# Binder edits against the Fe-S cluster assembly protein HesB

The target was the bacterial Fe-S cluster assembly protein HesB.

Target sequence: MLTLTENACTIVKQMTDVSTVPDTAGLRISAAEAGFTVVASEEPAAGDRVVEQDGATVFLDPTAAEQLDAMVLDAGVDDTGAVQFGLMAQA

Starting minibinder sequence: PNIAVLQPAPPPDGAEGEGGGYHFLFFNHNVPDDESDDAILEELLREAERRYRRYRPNASKKEIKEFMNKARRLFKKAIREAR

Predicted starting complex, target first:
Amino acid sequence: MLTLTENACTIVKQMTDVSTVPDTAGLRISAAEAGFTVVASEEPAAGDRVVEQDGATVFLDPTAAEQLDAMVLDAGVDDTGAVQFGLMAQA
Amino acid sequence: PNIAVLQPAPPPDGAEGEGGGYHFLFFNHNVPDDESDDAILEELLREAERRYRRYRPNASKKEIKEFMNKARRLFKKAIREAR
């Protein structure tokens, strides 16, 4: 199952903590041909895997759930203040 | 609503010896209610090229073009999903 680092949990919570989405919202990751789309979503879609960790909520479409199953999502902020994400294999 | 994508990328220039991971660039844009999809797409693509050139300063023009072609498809999907 996908896991998140502490930094990734912080970033996901920041991305879903906006006044226009409900408290049940999460960050939905969908598999696409060229990568993943990431959208704040009010609730999971049918068939989504739900990952809840340290107050962060991520919804994974079935394909993303399988592709990311053995991965760790990390995040950080670079020198310019931009968010960066990384995926690593679980140890 | 905020749109974002994770796009696969090679390791950054100067990253040595790191195994065990995939690298992704994260792009994020807040979608104004009245901005057209084309305007949003062009802003994202401009930012993506700028970020990629900083991320891999030694990238060839061909490498950048290939990254940008994939970014365009991914951004279009993300914009549609954010509507």
């Amino acid at each position: 199952m996908l896991t998140l680092t502490e930094n990734a949990c912080t970033i996901v919570k920041q991305m879903t903590d906006v006044s226009t989405v409900p408290d049940t919202a999460g960050l939905r990751i969908s598999a696409a041909e060229a990568g993943f789309t990431v959208v704040a979503s009010e609730e999971p879609a049918a068939g989504d895997r739900v990952v809840e960790q340290d107050g962060a909520t991520v919804f994974l479409d079935p394909t993303a759930a399988e592709q990311l199953d053995a991965m760790v999502l990390d995040a950080g902020v670079d020198d310019t203040g931009a968010v960066q994400f990384g995926l690593m294999a679980q140890a | 609503p905020n749109i974002a994508v994770l796009q696969p990328a090679p390791p950054p220039d100067g990253a040595e010896g790191e195994g065990g991971g995939y690298h992704f660039l994260f792009f994020n844009h807040n979608v104004p209610d009245d901005e057209s999809d084309d305007a949003i797409l062009e802003e994202l693509l401009r930012e993506a090229e700028r970020r990629y050139r900083r991320y891999r300063p030694n990238a060839s023009k061909k490498e950048i073009k290939e990254f940008m072609n994939k970014a365009r498809r991914l951004f279009k999907k993300a914009i549609r999903e954010a509507r």

All structures, and every gain, loss or lack of change described here, were computed rather than measured.

## 1. F24I and A78T

With F24I and A78T, computed binding went down sharply from the starting design. Binder F24, in strand 2, had rested against target F36 and L87, and A78, in helix 2, against target T37. The variant could not be placed reliably. Losing the aromatic ring or crowding T37 with a branched side chain could have been responsible.

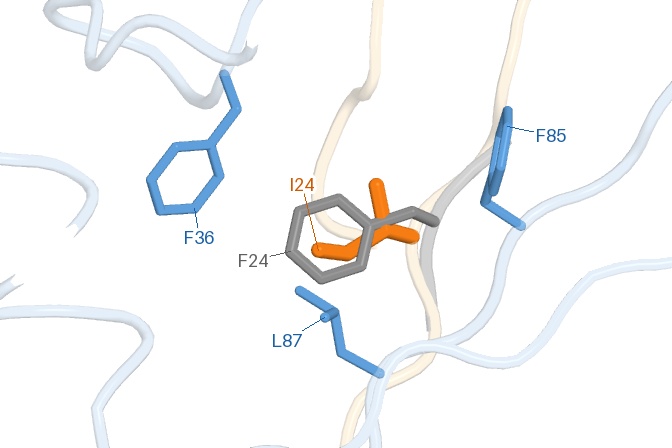
F24I near target F36, F85 and L87, with the old side chain in gray, the new one in orange and target residues in blue. Each close-up shows one of several predicted models, with close polar atoms joined by dashes; the text goes by what most predictions agree on, which may be fewer bonds.

## 2. Y22F and E81K

The Y22F and E81K variant was far inferior by the score, and its position was uncertain. Binder loop residue Y22 had touched target M71 and formed a backbone hydrogen bond with L87, while E81, in helix 2, had hydrogen-bonded to target T37. Phenylalanine retains the ring and backbone, so losing the glutamate acceptor seemed the likelier cause.

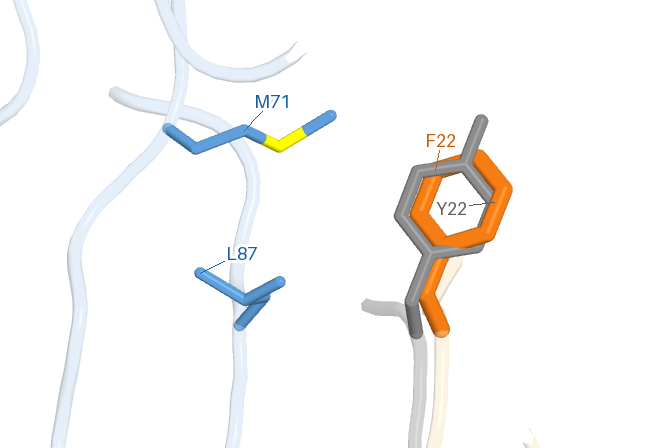
Y22F, overlaid on the earlier design's pose, beside target M71 and L87.

## 3. P8K

P8K raised computed binding and became part of the working design. In binder strand 1, proline had lain against target G35. Lysine instead contacted target A34 and formed a backbone hydrogen bond with it, while binder L74 lost its A34 contact. Proline lacks an amide hydrogen and restricts the backbone, so its removal plausibly extended the strand pairing.

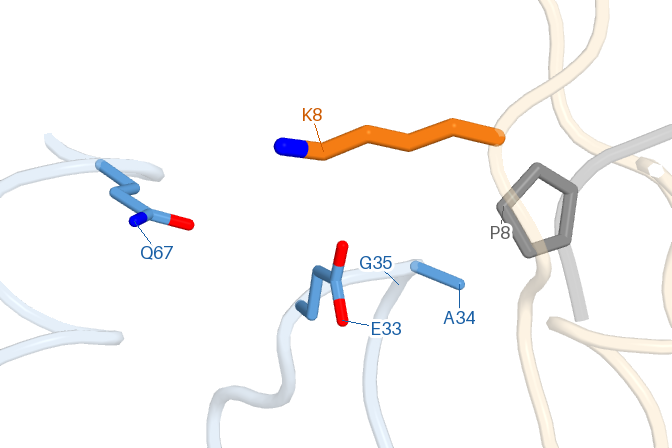
P8K with target E33, A34, G35 and Q67.

## 4. P1S and P32R

Together, P1S and P32R were superior by the score, and both were kept. Neither binder loop position made a lasting contact with the target before or after, so the contacts did not explain the gain.

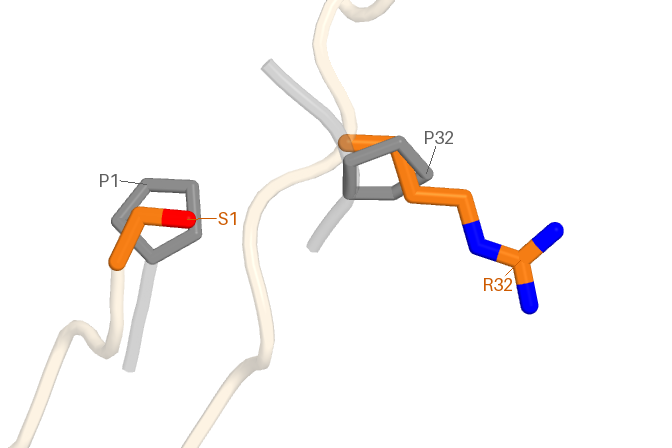
P1S and P32R, with no target residue near enough to be drawn.

## 5. Y22S and F26L

Computed binding fell steeply with Y22S and F26L. In the working design, binder Y22 lay against target M71 and A89, and F26, in strand 2, against target V83, Q84 and F85. No dependable complex was predicted. Removing both rings probably stripped away nonpolar surface, although their separate contributions were unresolved.

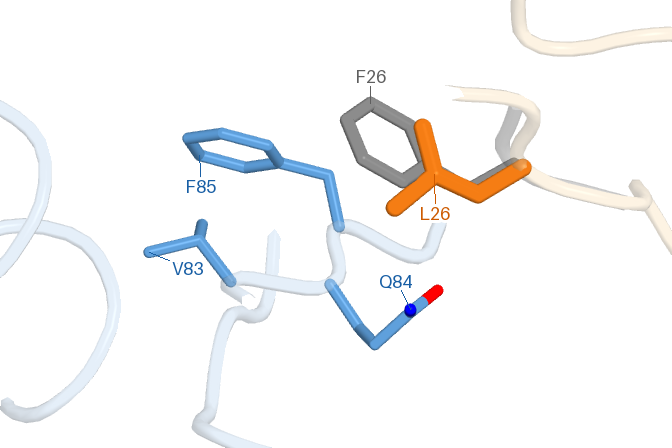
F26L, superimposed on the earlier design's pose, near target V83, Q84 and F85.

## 6. L6F, K8L, K77M and E81D

Combining L6F, K8L, K77M and E81D gave a variant far inferior by the score, with no well-defined binding mode. Binder L6 had paired with the backbone of target F36 and touched F85 and L87, and K8 had paired with target A34. In helix 2, K77 had contacted target A32 and T37, and E81 had hydrogen-bonded to T37. Added bulk at position 6 or shorter reach at 81 may have contributed, but no edit was isolated.

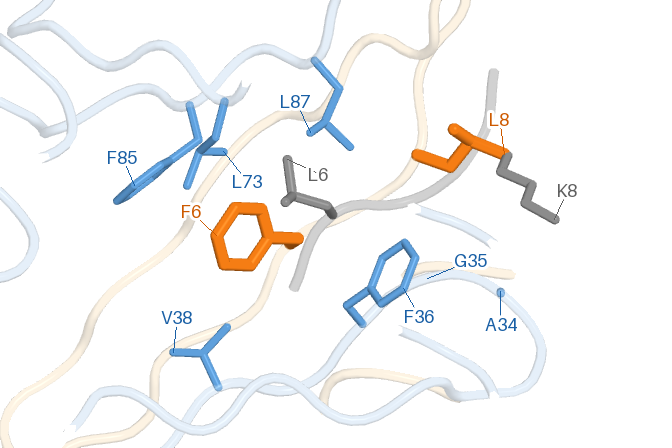
L6F and K8L among target residues including A34, F36, V38, F85 and L87.

## 7. F26I and L74F

F26I with L74F sent computed binding far down. Binder F26 had covered target V83, Q84 and F85, and L74, in helix 2, had met target G35. The variant's placement was unreliable. Isoleucine may have covered the target strand poorly, or a rigid ring may have fitted badly against the glycine-containing loop.

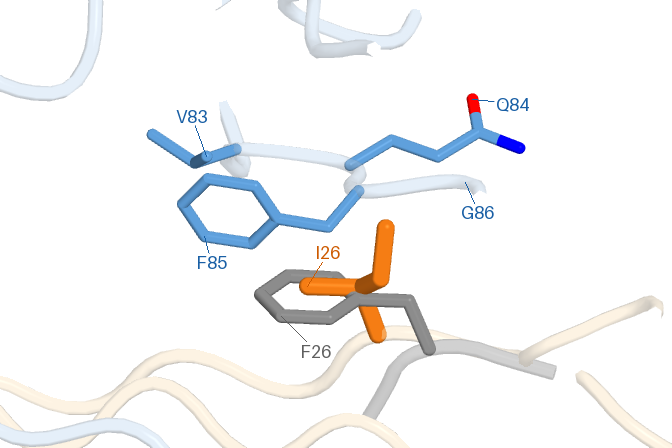
F26I beside target V83, Q84, F85 and G86.

## 8. K70R

On its own, K70R was inferior by the score and was not retained. Both side chains at this helix 2 position touched target A34, and binder L74 regained its contact with A34. The charge was preserved and no contact was lost, leaving the decline without an evident explanation.

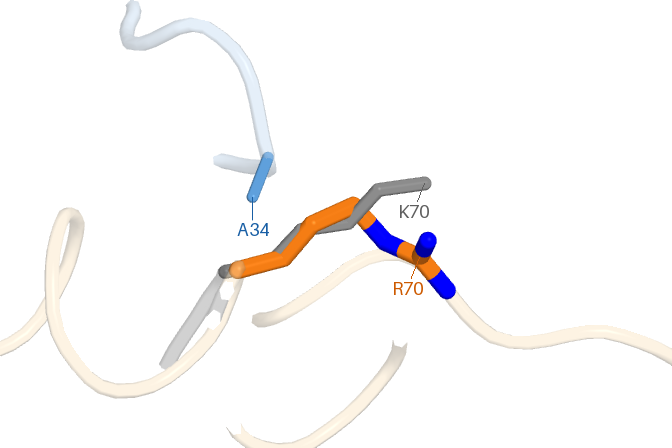
K70R next to target A34.

## 9. F24Y and D33E

Computed binding went up with F24Y and D33E, and both entered the working design. Binder Y24 met target F36 and L87 as phenylalanine had, while binder loop position 33 had no stable target contact in either form. Tyrosine preserved a ring apparently suited to this nonpolar patch, but no new contact accounted for the gain.

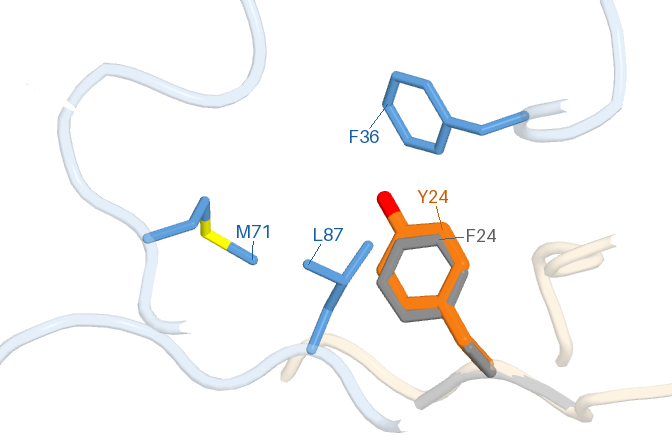
F24Y with target F36, M71 and L87.

## 10. L6M, F27T, E33D and N69K

The variant carrying L6M, F27T, E33D and N69K was inferior by the score. Binder M6 kept the backbone bond to target F36 and the contacts with V38, F85 and L87, and added packing against I29 and F36. The other edited positions made no persistent target contact. Elsewhere, binder F26 gained a contact with target M15, but binder R73 lost a salt bridge to target E33. That loss may have outweighed the extra nonpolar contact.

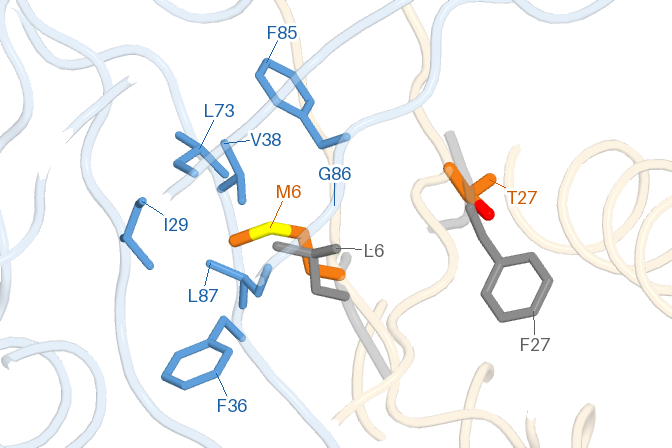
L6M and F27T with target residues including I29, F36, V38, F85 and L87.

## 11. K8N and L74M

K8N and L74M produced a large drop in computed binding. Binder N8 retained the backbone bond to target A34 and hydrogen-bonded to the backbone of G35. Binder M74 settled against target A32, A34, G35 and F36, which leucine had only grazed, while binder V5 lost contact with target T37. Filling the space beside the loop might have disturbed strand 1, but the contacts did not readily explain so large a drop.

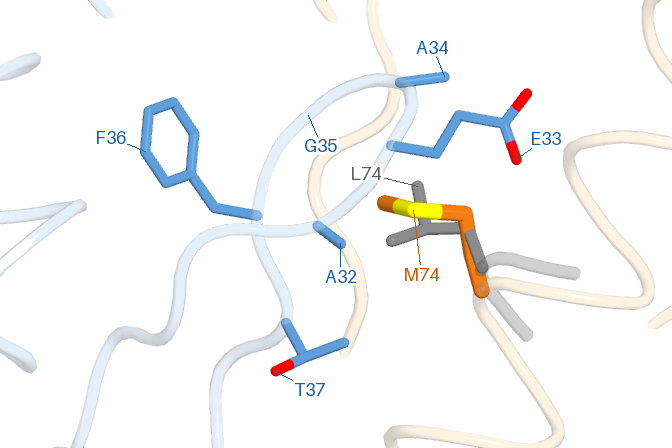
L74M alongside the target segment from A32 to T37.

## 12. D13P, D34G, E47K and K76E

The combination of D13P, D34G, E47K and K76E was superior by the score and was carried forward. Binder positions 13 and 34 lay in loops, 47 in helix 1 and 76 in helix 2, and none engaged the target consistently before or after. Binder F26 lost its contact with target V83. An effect on the binder's own conformation was possible, since the contacts offered no reason for the gain.

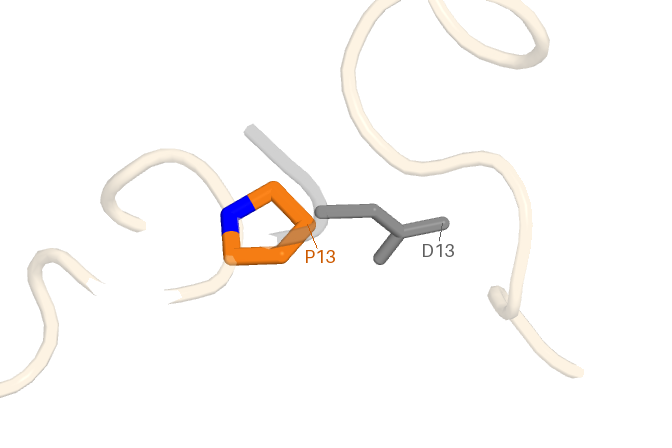
D13P, with no target residue within drawing distance.

## 13. Y24W and E81N

After Y24W and E81N, computed binding was much lower and the binder's position was unresolved. Binder Y24 had fitted against target F36 and L87, and E81 had touched and hydrogen-bonded to target T37. Tryptophan may have been too large for the patch, or asparagine too short to reach the threonine.

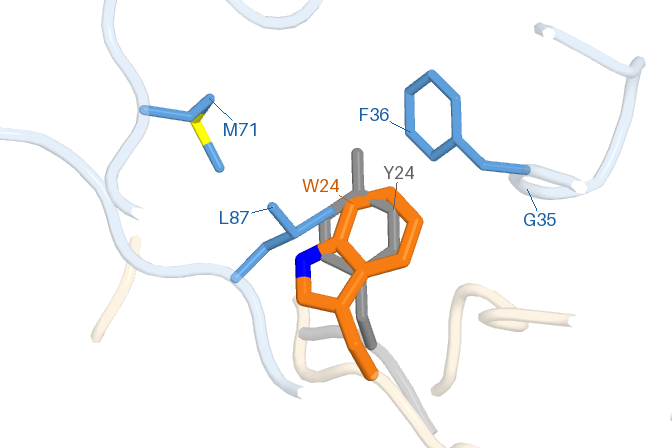
Y24W near target G35, F36, M71 and L87.

## 14. I64V and K77E

By the score, I64V with K77E was inferior to the working design. Binder position 64, in helix 2, had no regular target partner in either form. Binder K77 had lain against target A32 and T37, whereas glutamate only brushed A31, A32 and T37. Lysine's longer hydrocarbon stem probably supplied packing that glutamate could not.

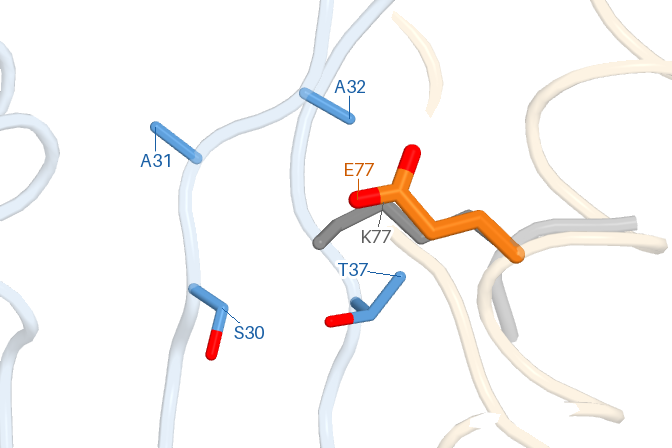
K77E with target S30, A31, A32 and T37.

## 15. A78R

A78R alone drove computed binding sharply down. The methyl group of binder A78 had sat against target T37, and with arginine no trustworthy arrangement emerged. Helix 2 probably approached the target too closely here to accommodate a long, charged side chain.

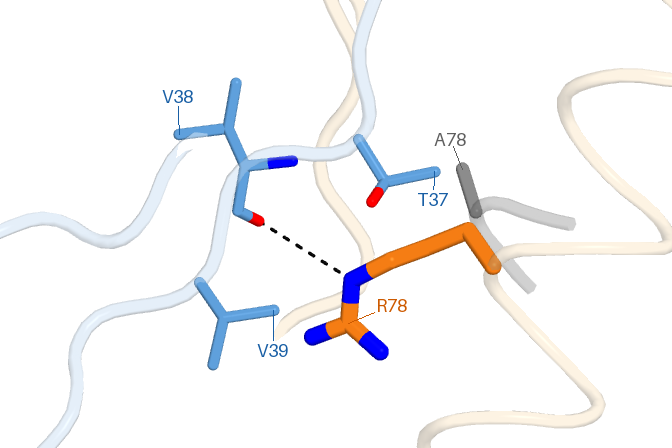
A78R beside target T37, V38 and V39.

## 16. L74G and E81D

L74G paired with E81D was far inferior by the score and could not be positioned with confidence. Binder L74 had contacted target A34 and G35, and E81 had hydrogen-bonded to target T37. Glycine removes the side chain and tends to destabilize helices, while aspartate shortens the acid's reach, so either edit could have loosened helix 2 from the target.

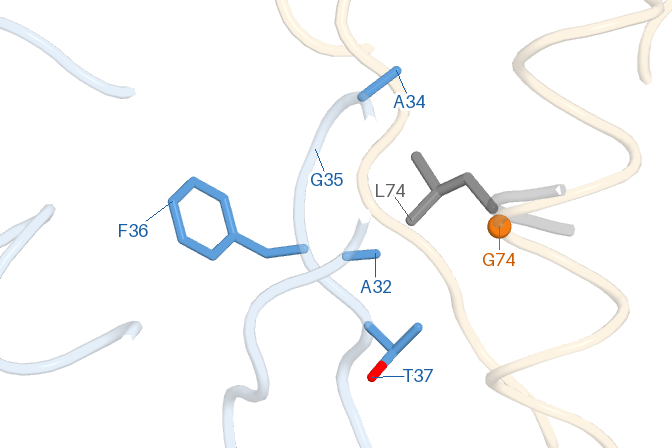
L74G with target A32, A34, G35, F36 and T37.

## The final design and what the target favored

Variant 12 was the best overall, far superior to the start by the score and with a confidently predicted interface. It carried P1S, P8K, D13P, F24Y, P32R, D33E, D34G, E47K and K76E.

Final sequence: SNIAVLQKAPPPPGAEGEGGGYHYLFFNHNVREGESDDAILEELLRKAERRYRRYRPNASKKEIKEFMNKARRLFEKAIREAR

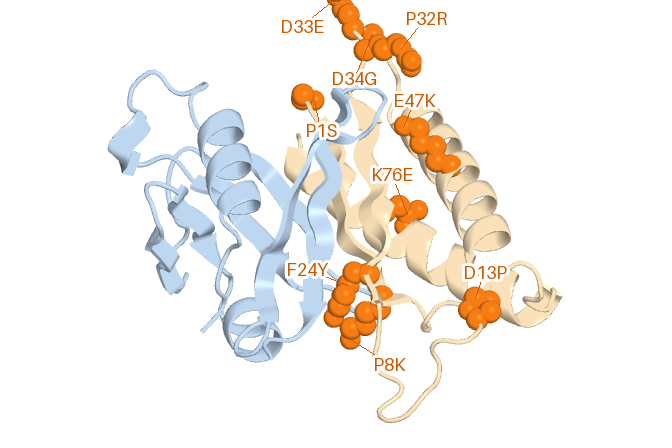
The whole final complex, with the target in pale blue, the binder in pale orange and side chains that differ from the start as orange spheres.

The predictions favored a binder strand that paired through the backbones of A4, L6 and K8 with target V38, F36 and A34. Lysine was preferred to proline at position 8, although keeping that backbone bond did not rescue the asparagine-containing variant. The target's nonpolar F36, V38, F85 and L87 were best served by leucine at binder position 6, tyrosine or phenylalanine at 24, and phenylalanine at 26. Variants replacing binder Y22 also fared poorly, though it was not among the final contacts.

Along binder helix 2, the predictions favored K70 and L74 against the target loop around A34, and a positive R73 opposite target E33. Target T37 was best surrounded by a long lysine at binder position 77, a small alanine at 78 and a hydrogen-bonding glutamate at 81.

The clearest things to avoid were arginine at binder position 78 and, less severely, at 70, each tested alone. Every variant that replaced binder F26, L74 or E81 lost much of its computed binding, as did those with isoleucine or tryptophan at 24, but these warnings rested on combined edits.